Designing an antibody against a Listeria MucBP domain

The target is a MucBP domain-containing protein from Listeria monocytogenes, and the sequence used may represent just one domain of it.

Target sequence: TSAKSLSGWTVKTTPNNATGVFTNSKQTVTYVYEKADGAPVTVKYVDADGNELATSDTLNGKIDAPYQTSAKSLSGWTVKTTPNNATGVFTNSTQTVTYVY

The site is a patch of strands and adjoining loops, mixing small polar side chains with a few nonpolar ones. The binder is an antibody Fv.

Starting design: VH: EVQLVESGGGLVQPGGSLRLSCAASGFTLSNYIIHWVRQAPGKGLEWVASIYPIYDYSYYADSVKGRFTISADTSKNTAYLQMNSLRAEDTAVYYCAREDLGLKGGPGVGMDYWGQGTLVTVSS VL: DIQMTQSPSSLSASVGDRVTITCRASQDTNNVFAWYQQKPGKAPKLLIYSDTNLQSGVPSRFSGSRSGTDFTLTISSLQPEDFATYYCQQFNSNSGLYTFGQGTKVEIK

Co-folded model of the target and the binder:
């Protein structure tokens, strides 16, 4: 046998009897799954022209796990735009969260 | 007025079970993260669990993983903590607290409102 | 796992003093901090959220700052109502986990 592909999941434990010969004994083959890693979320901190004001952050997590971001307190700057994706969940696609000051 | 009211605490024997409730008013539970935080007598604060009701996703401290389950019933605006296989070291005041999820540009990471706490005593 | 070291565990100060409390995270990886005040028999009260932001209704003598893994709460001029226990708390966005520091008791000298 082989592991079944499940979207958003990855095989954690492959059983040692995944292949073999049929016997006169009952056999159980068990695959254990875990959530797959999601694509990164990048958090940018920029001015109105797109210039970087602070080093970007990279967030990582399992697919469907929530992520949260926060604006940084930057001397001489106030947040102008809080992104509507400031919070969400990790997916299999990269995401960018941009705070404009 | 935002309020969180914990209930369900009491005396329970080791190995027993107890279910705590956190009734929320003045806000919609699904728009927030709900936490349980405990404090053993004379000790500091210990985070126990959190739930993101909008995502139906929960996290647990290692000390309670496999024994405690956090849940939310958005139709009753109430969160719960099911505590199984209780131990003496679980004795504490249990607080529920909310945290703004930030979906509408809210204030961010921090538990801004707390309940009064409910005492759980695990003793023979 | 991220470990939190809060220092000092206690301090004595006079009204009007500048008080500084520090938390150190074991790693500088995708964490965000908050500060809380707790008086005996009461639930904690949020002072500082998201590293440096003052919570609504909290006096301006409280401020938070962050330098790498070091997170500092400052009370610029201690008042009689500020004698309490203070906790830092971190959130790690990669693990989804929260951790409180051990607490700092601020007492009158």

Heavy-chain residues carry the prefix H:, light-chain residues L:, and target residues none. Numbering runs sequentially along each chain. All structures and binding outcomes here are computed, and none has been measured.

At the start, the CDR-H2 tyrosines H:Y52, H:Y55, H:Y57 and H:Y59 gather around P66. H:Y52 and L:Y98 hydrogen-bond to Q68, the backbone of H:L101 bonds to T87, and L:N30 and L:S93 rest against L59. Each trial is compared with the reference, meaning the best design so far.

What does H:L101->Q do in CDR-H3?

Result: The mutation is predicted to be harmful. The leucine bonds to T87 through its backbone, which glutamine could also do, yet the variant cannot be placed reliably on the target. A polar amide may suit these surroundings less well than a nonpolar side chain. The starting design remains the reference.

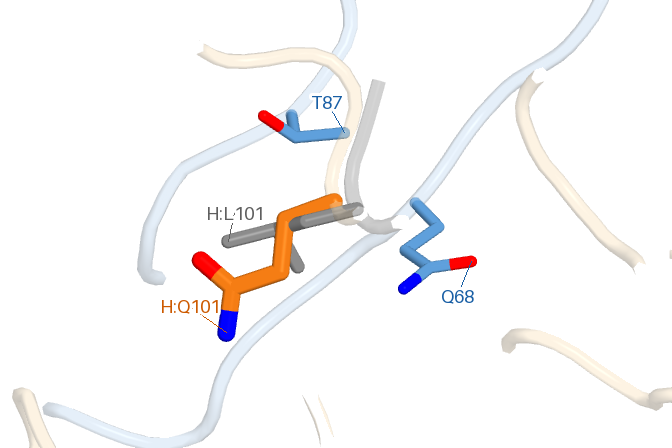
H:L101->Q beside Q68 and T87, with the old side chain gray, the new one orange and target residues blue. Throughout, dashed lines are the polar contacts of just the one model drawn; the text counts only contacts that most of the models share.

How does L:N30->V fare in CDR-L1?

Result: The variant is expected to be a much weaker binder and is set aside. The asparagine lies against L59, while the valine design has no dependable binding position. Valine might seem a natural partner for leucine, but its branching near the backbone may fit this loop poorly.

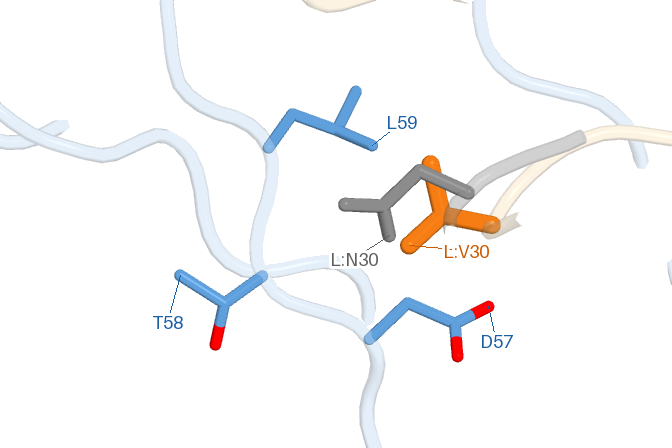
L:N30->V near D57, T58 and L59, with the variant laid onto the earlier pose.

What happens with H:G102->L + L:S50->K?

Result: The pair is predicted to be very damaging and is dropped. H:G102 in CDR-H3 only grazes T87, as L:S50 in CDR-L2 does S70. Both replacements are much larger and may crowd the interface, but the new pose is too uncertain to show this, and neither can be blamed alone.

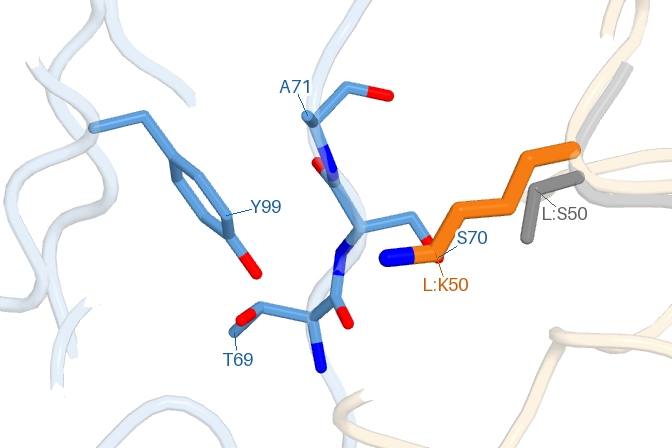
L:S50->K near target T69, S70, A71 and Y99, overlaid on the earlier pose.

What is the effect of H:Y52->F + H:Y55->W + L:N94->R?

Result: The combination is computed to be strongly unfavorable, so the reference stands. H:Y52 contacts P66 and Q68, and phenylalanine lacks the hydroxyl for bonding to Q68. Tryptophan enlarges the ring that meets P66, G88 and V89, while arginine adds charge where L:N94 in CDR-L3 skims L59 and N60. No clear pose emerges to separate these effects.

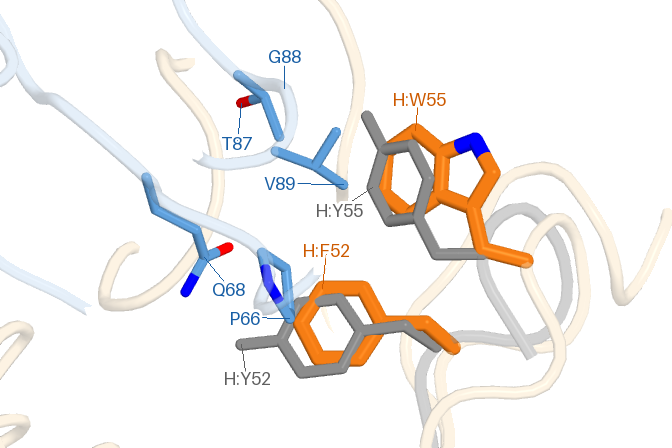
H:Y55->W and H:Y52->F near P66, Q68, T87, G88 and V89, overlaid on the earlier pose.

How about H:Y55->R + L:S93->T?

Result: This is expected to be a weaker binder and is not kept. Arginine replaces the ring against P66, G88 and V89 with a flexible, charged chain, and threonine adds a methyl group where L:S93 in CDR-L3 meets L59. Either could disturb the fit, and the variant's placement is unresolved.

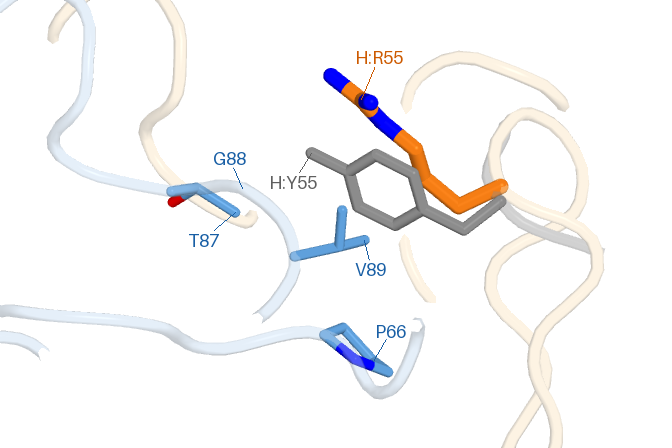
H:Y55->R near P66, T87, G88 and V89, overlaid on the earlier pose.

What follows from H:L29->F + H:E99->Q?

Result: The pair is predicted to be helpful and becomes the reference. In CDR-H3, H:E99 only brushes Q68, whereas H:Q99 hydrogen-bonds to it. A neutral amide can both donate and accept a hydrogen bond, and is easier to bury than a charge. That is a plausible source of the gain, although H:F29 in CDR-H1, which like the leucine makes no lasting target contact, could help indirectly.

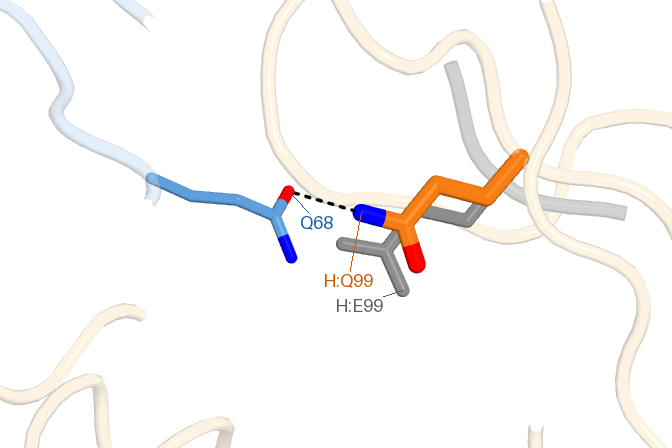
H:E99->Q beside Q68.

What does H:Y57->L do in CDR-H2?

Result: It is predicted to be severely damaging and is discarded. The tyrosine spans D64, A65 and P66, and with leucine the antibody finds no well-defined position. This single mutation suggests that the stretch needs a broad, flat ring, and that hydrophobicity alone is insufficient.

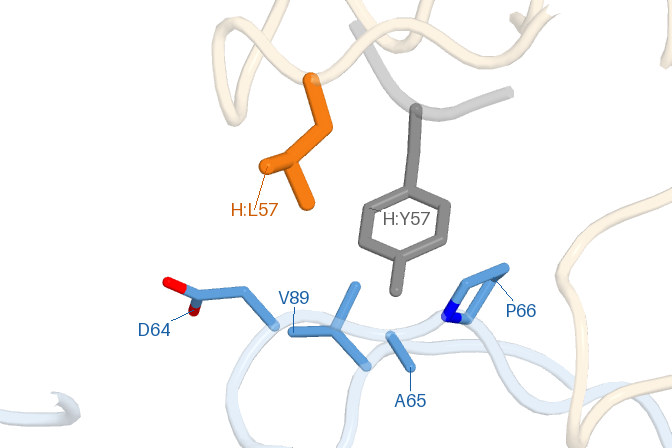
H:Y57->L near D64, A65, P66 and V89.

How does L:N30->V behave on the current reference?

Result: It is computed to be unfavorable, though less severely than before, and is not adopted. The asparagine again touches L59, and the valine variant again lacks a trustworthy pose. Seeing this in both backgrounds supports a local preference for asparagine over valine.

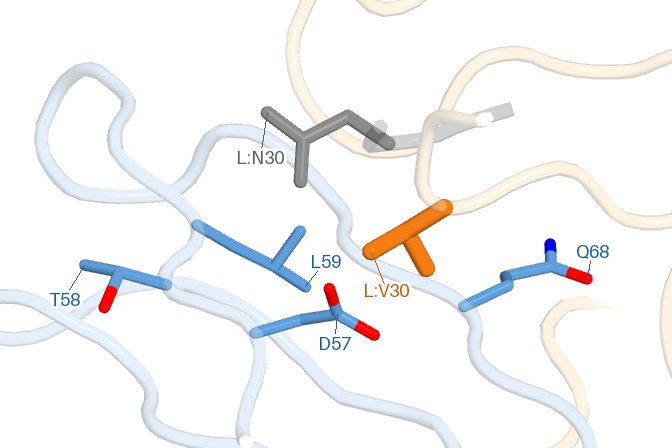
L:N30->V near D57, T58, L59 and Q68.

What comes of H:I33->L in CDR-H1?

Result: The variant is expected to be a stronger binder and takes over as the reference. Isoleucine makes only glancing contact with Q68, but leucine settles against P66, and the pose shifts. H:Y52 gives up P66 and its bond to Q68 and meets V89. H:Y55 trades P66 for D64, and H:L101 gains contact with P66. Moving the branch point farther from the backbone probably lets the side chain fit the proline ring.

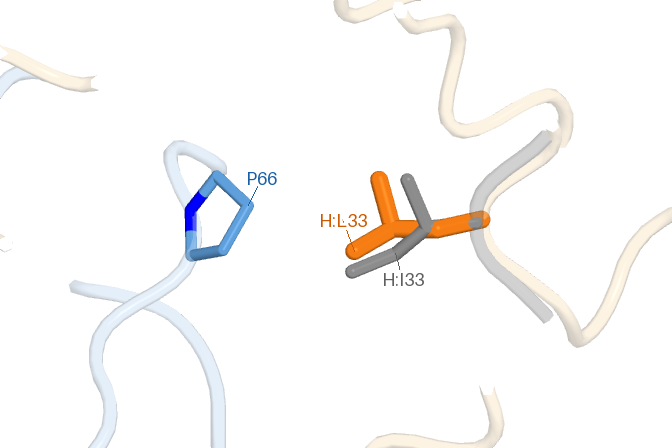
H:I33->L beside P66, with the old binder laid onto the new pose.

What happens with L:F91->M in CDR-L3?

Result: The change is predicted to be harmful, and phenylalanine stays. Its ring covers P66, Y67 and Q68, while methionine keeps P66 and Q68 but loses Y67. A thin, flexible chain seems to cover this strand less completely.

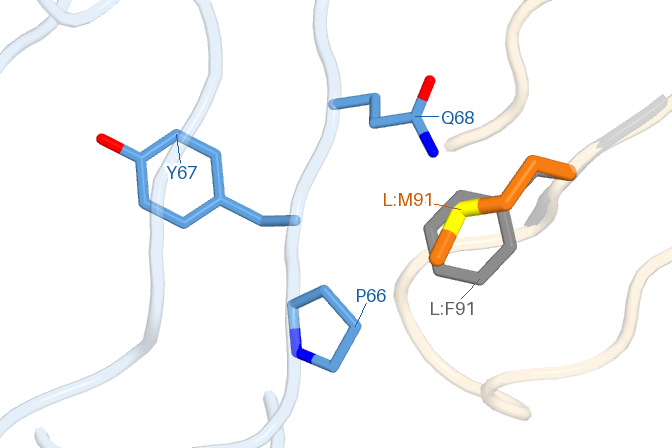
L:F91->M against P66, Y67 and Q68.

How does H:Y52->F + H:L101->M + H:G106->H fare?

Result: The set is predicted to be advantageous and forms the new reference. H:F52 keeps the contact with V89, and since the tyrosine no longer bonds to Q68 in this pose, its hydroxyl is probably dispensable. H:M101 retains P66, Q68 and the backbone bond to T87, though it packs less against T87. H:H106, like the glycine, only grazes N84, but its CDR-H3 neighbors now engage that residue, H:G105 by a backbone hydrogen bond and H:P107 by packing. No single mutation can be credited.

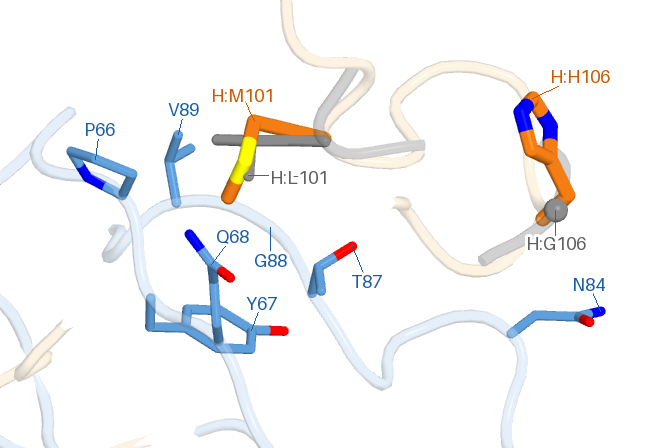
H:L101->M and H:G106->H near P66, Y67, Q68, N84, T87, G88 and V89.

What is the effect of H:Y55->W + H:Y57->N + H:P107->L?

Result: A much weaker binder is expected, so none of these is retained. The mutations alter the ring on D64 and V89, remove the ring along D64 to P66, and replace the rigid proline against T82 and N84. The resulting pose is unreliable. Losing H:Y57 fits the earlier leucine result, but the other changes may also contribute.

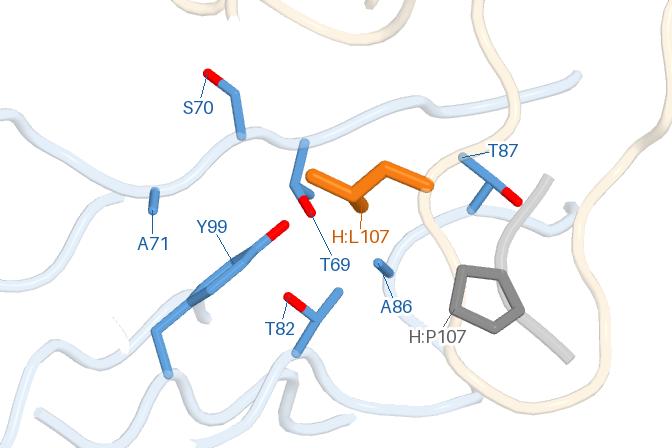
H:P107->L near target T69, S70, A71, T82, A86, T87 and Y99, overlaid on the earlier pose.

What about H:I54->E + H:M101->L + H:H106->G?

Result: The combination is predicted to be tolerated, with about the same outcome, and the reference is unchanged. H:54 in CDR-H2 stays clear of steady contact, and H:L101 makes the same contacts as methionine. With H:G106 restored, the loop loses its hold on T82 and N84, while H:L103 gains G88. These changes may offset each other, and neither H:M101 nor H:H106 appears essential.

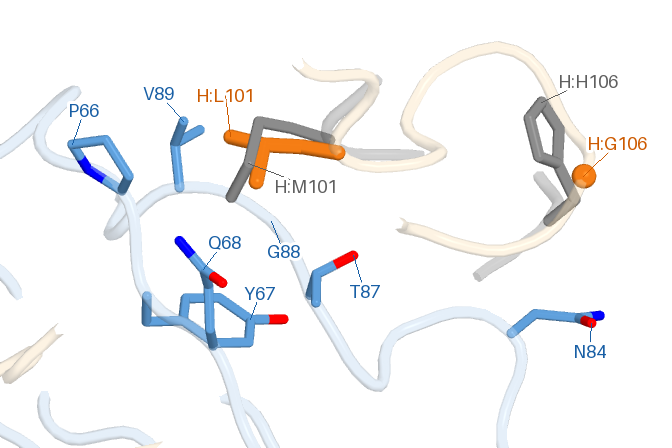
H:M101->L and H:H106->G near P66, Y67, Q68, N84, T87, G88 and V89.

What follows from H:L33->V + H:G108->H?

Result: The pair is computed to be highly unfavorable and is rejected. Valine loses P66 and just skims Q68, much as isoleucine did, and H:H108 loses the glycine's backbone bond to T87. The pose shifts, with H:F52 and H:Y55 returning to P66 and H:M101 leaving it. This looks like a reversal of the leucine's benefit, possibly compounded by bulk at H:108.

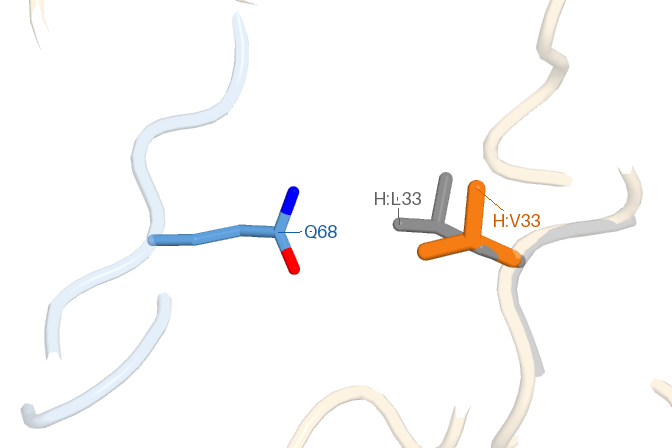
H:L33->V near Q68, with the old binder laid onto the new pose.

How does H:Q99->H + L:D51->Y turn out?

Result: It is predicted to be damaging and is not carried forward. Histidine loses the hydrogen bond to Q68, and tyrosine in CDR-L2 still touches S70 but loses the aspartate's bond to it. CDR-H3 also gives up contacts with T82 and N84 and the H:G108 bond to T87. New contacts from L:N30 to D57 and L:N94 to L59 apparently do not compensate.

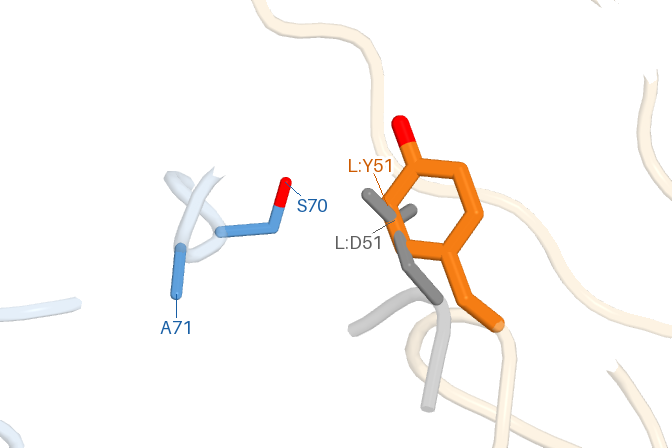
L:D51->Y beside S70 and A71.

What does L:F91->Q + L:S93->F do?

Result: The pair is predicted to be very harmful, leaving the reference in place. Glutamine removes the ring over P66, Y67 and Q68. Phenylalanine adds bulk where L:S93 fits against L59 and Y67 and bonds to the backbone of Q68. Both are plausible costs, but no credible pose is available to distinguish them.

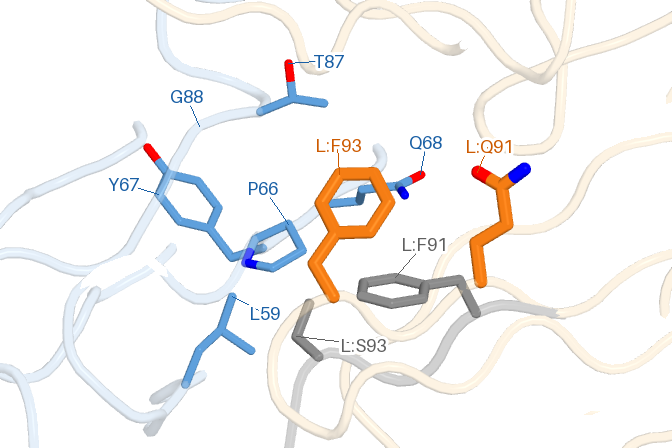
L:S93->F and L:F91->Q near L59, P66, Y67, Q68, T87 and G88, overlaid on the earlier pose.

The best design overall carries H:L29->F + H:I33->L + H:Y52->F + H:E99->Q + H:L101->M + H:G106->H. It is expected to be a much stronger binder than the start, with moderate confidence in its modelled interface.

Final design: VH: EVQLVESGGGLVQPGGSLRLSCAASGFTFSNYLIHWVRQAPGKGLEWVASIFPIYDYSYYADSVKGRFTISADTSKNTAYLQMNSLRAEDTAVYYCARQDMGLKGHPGVGMDYWGQGTLVTVSS VL: DIQMTQSPSSLSASVGDRVTITCRASQDTNNVFAWYQQKPGKAPKLLIYSDTNLQSGVPSRFSGSRSGTDFTLTISSLQPEDFATYYCQQFNSNSGLYTFGQGTKVEIK

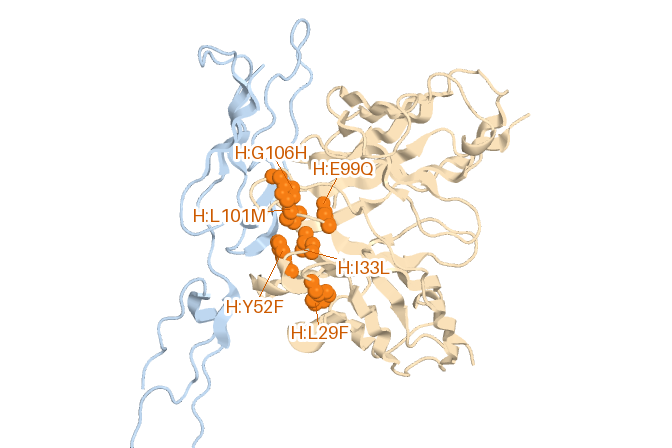
The final complex, with the target pale blue, the binder pale orange and side chains that differ from the start as orange spheres.

What does this target want from a binder?

The predictions favor close coverage of the strand from D64 to Q68. Single mutations give the clearest evidence, supporting leucine at H:33 against P66, aromatic rings at H:57 and L:91, and a nonpolar side chain at H:101, where leucine and methionine both serve. H:F52 and H:Y55 cover neighboring V89.

Around this core, the models favor well-placed hydrogen bonds: H:Q99 and L:Y98 to Q68, L:S93 to its backbone, L:D51 to S70, and the CDR-H3 backbone to T87.

The predictions argue against valine at L:30, glutamine at H:101 and the beta-branched residues tried at H:33. More tentatively, because the mutations came in groups, they discourage replacing H:Y55 or enlarging H:G102, H:G108, L:S50 or L:S93.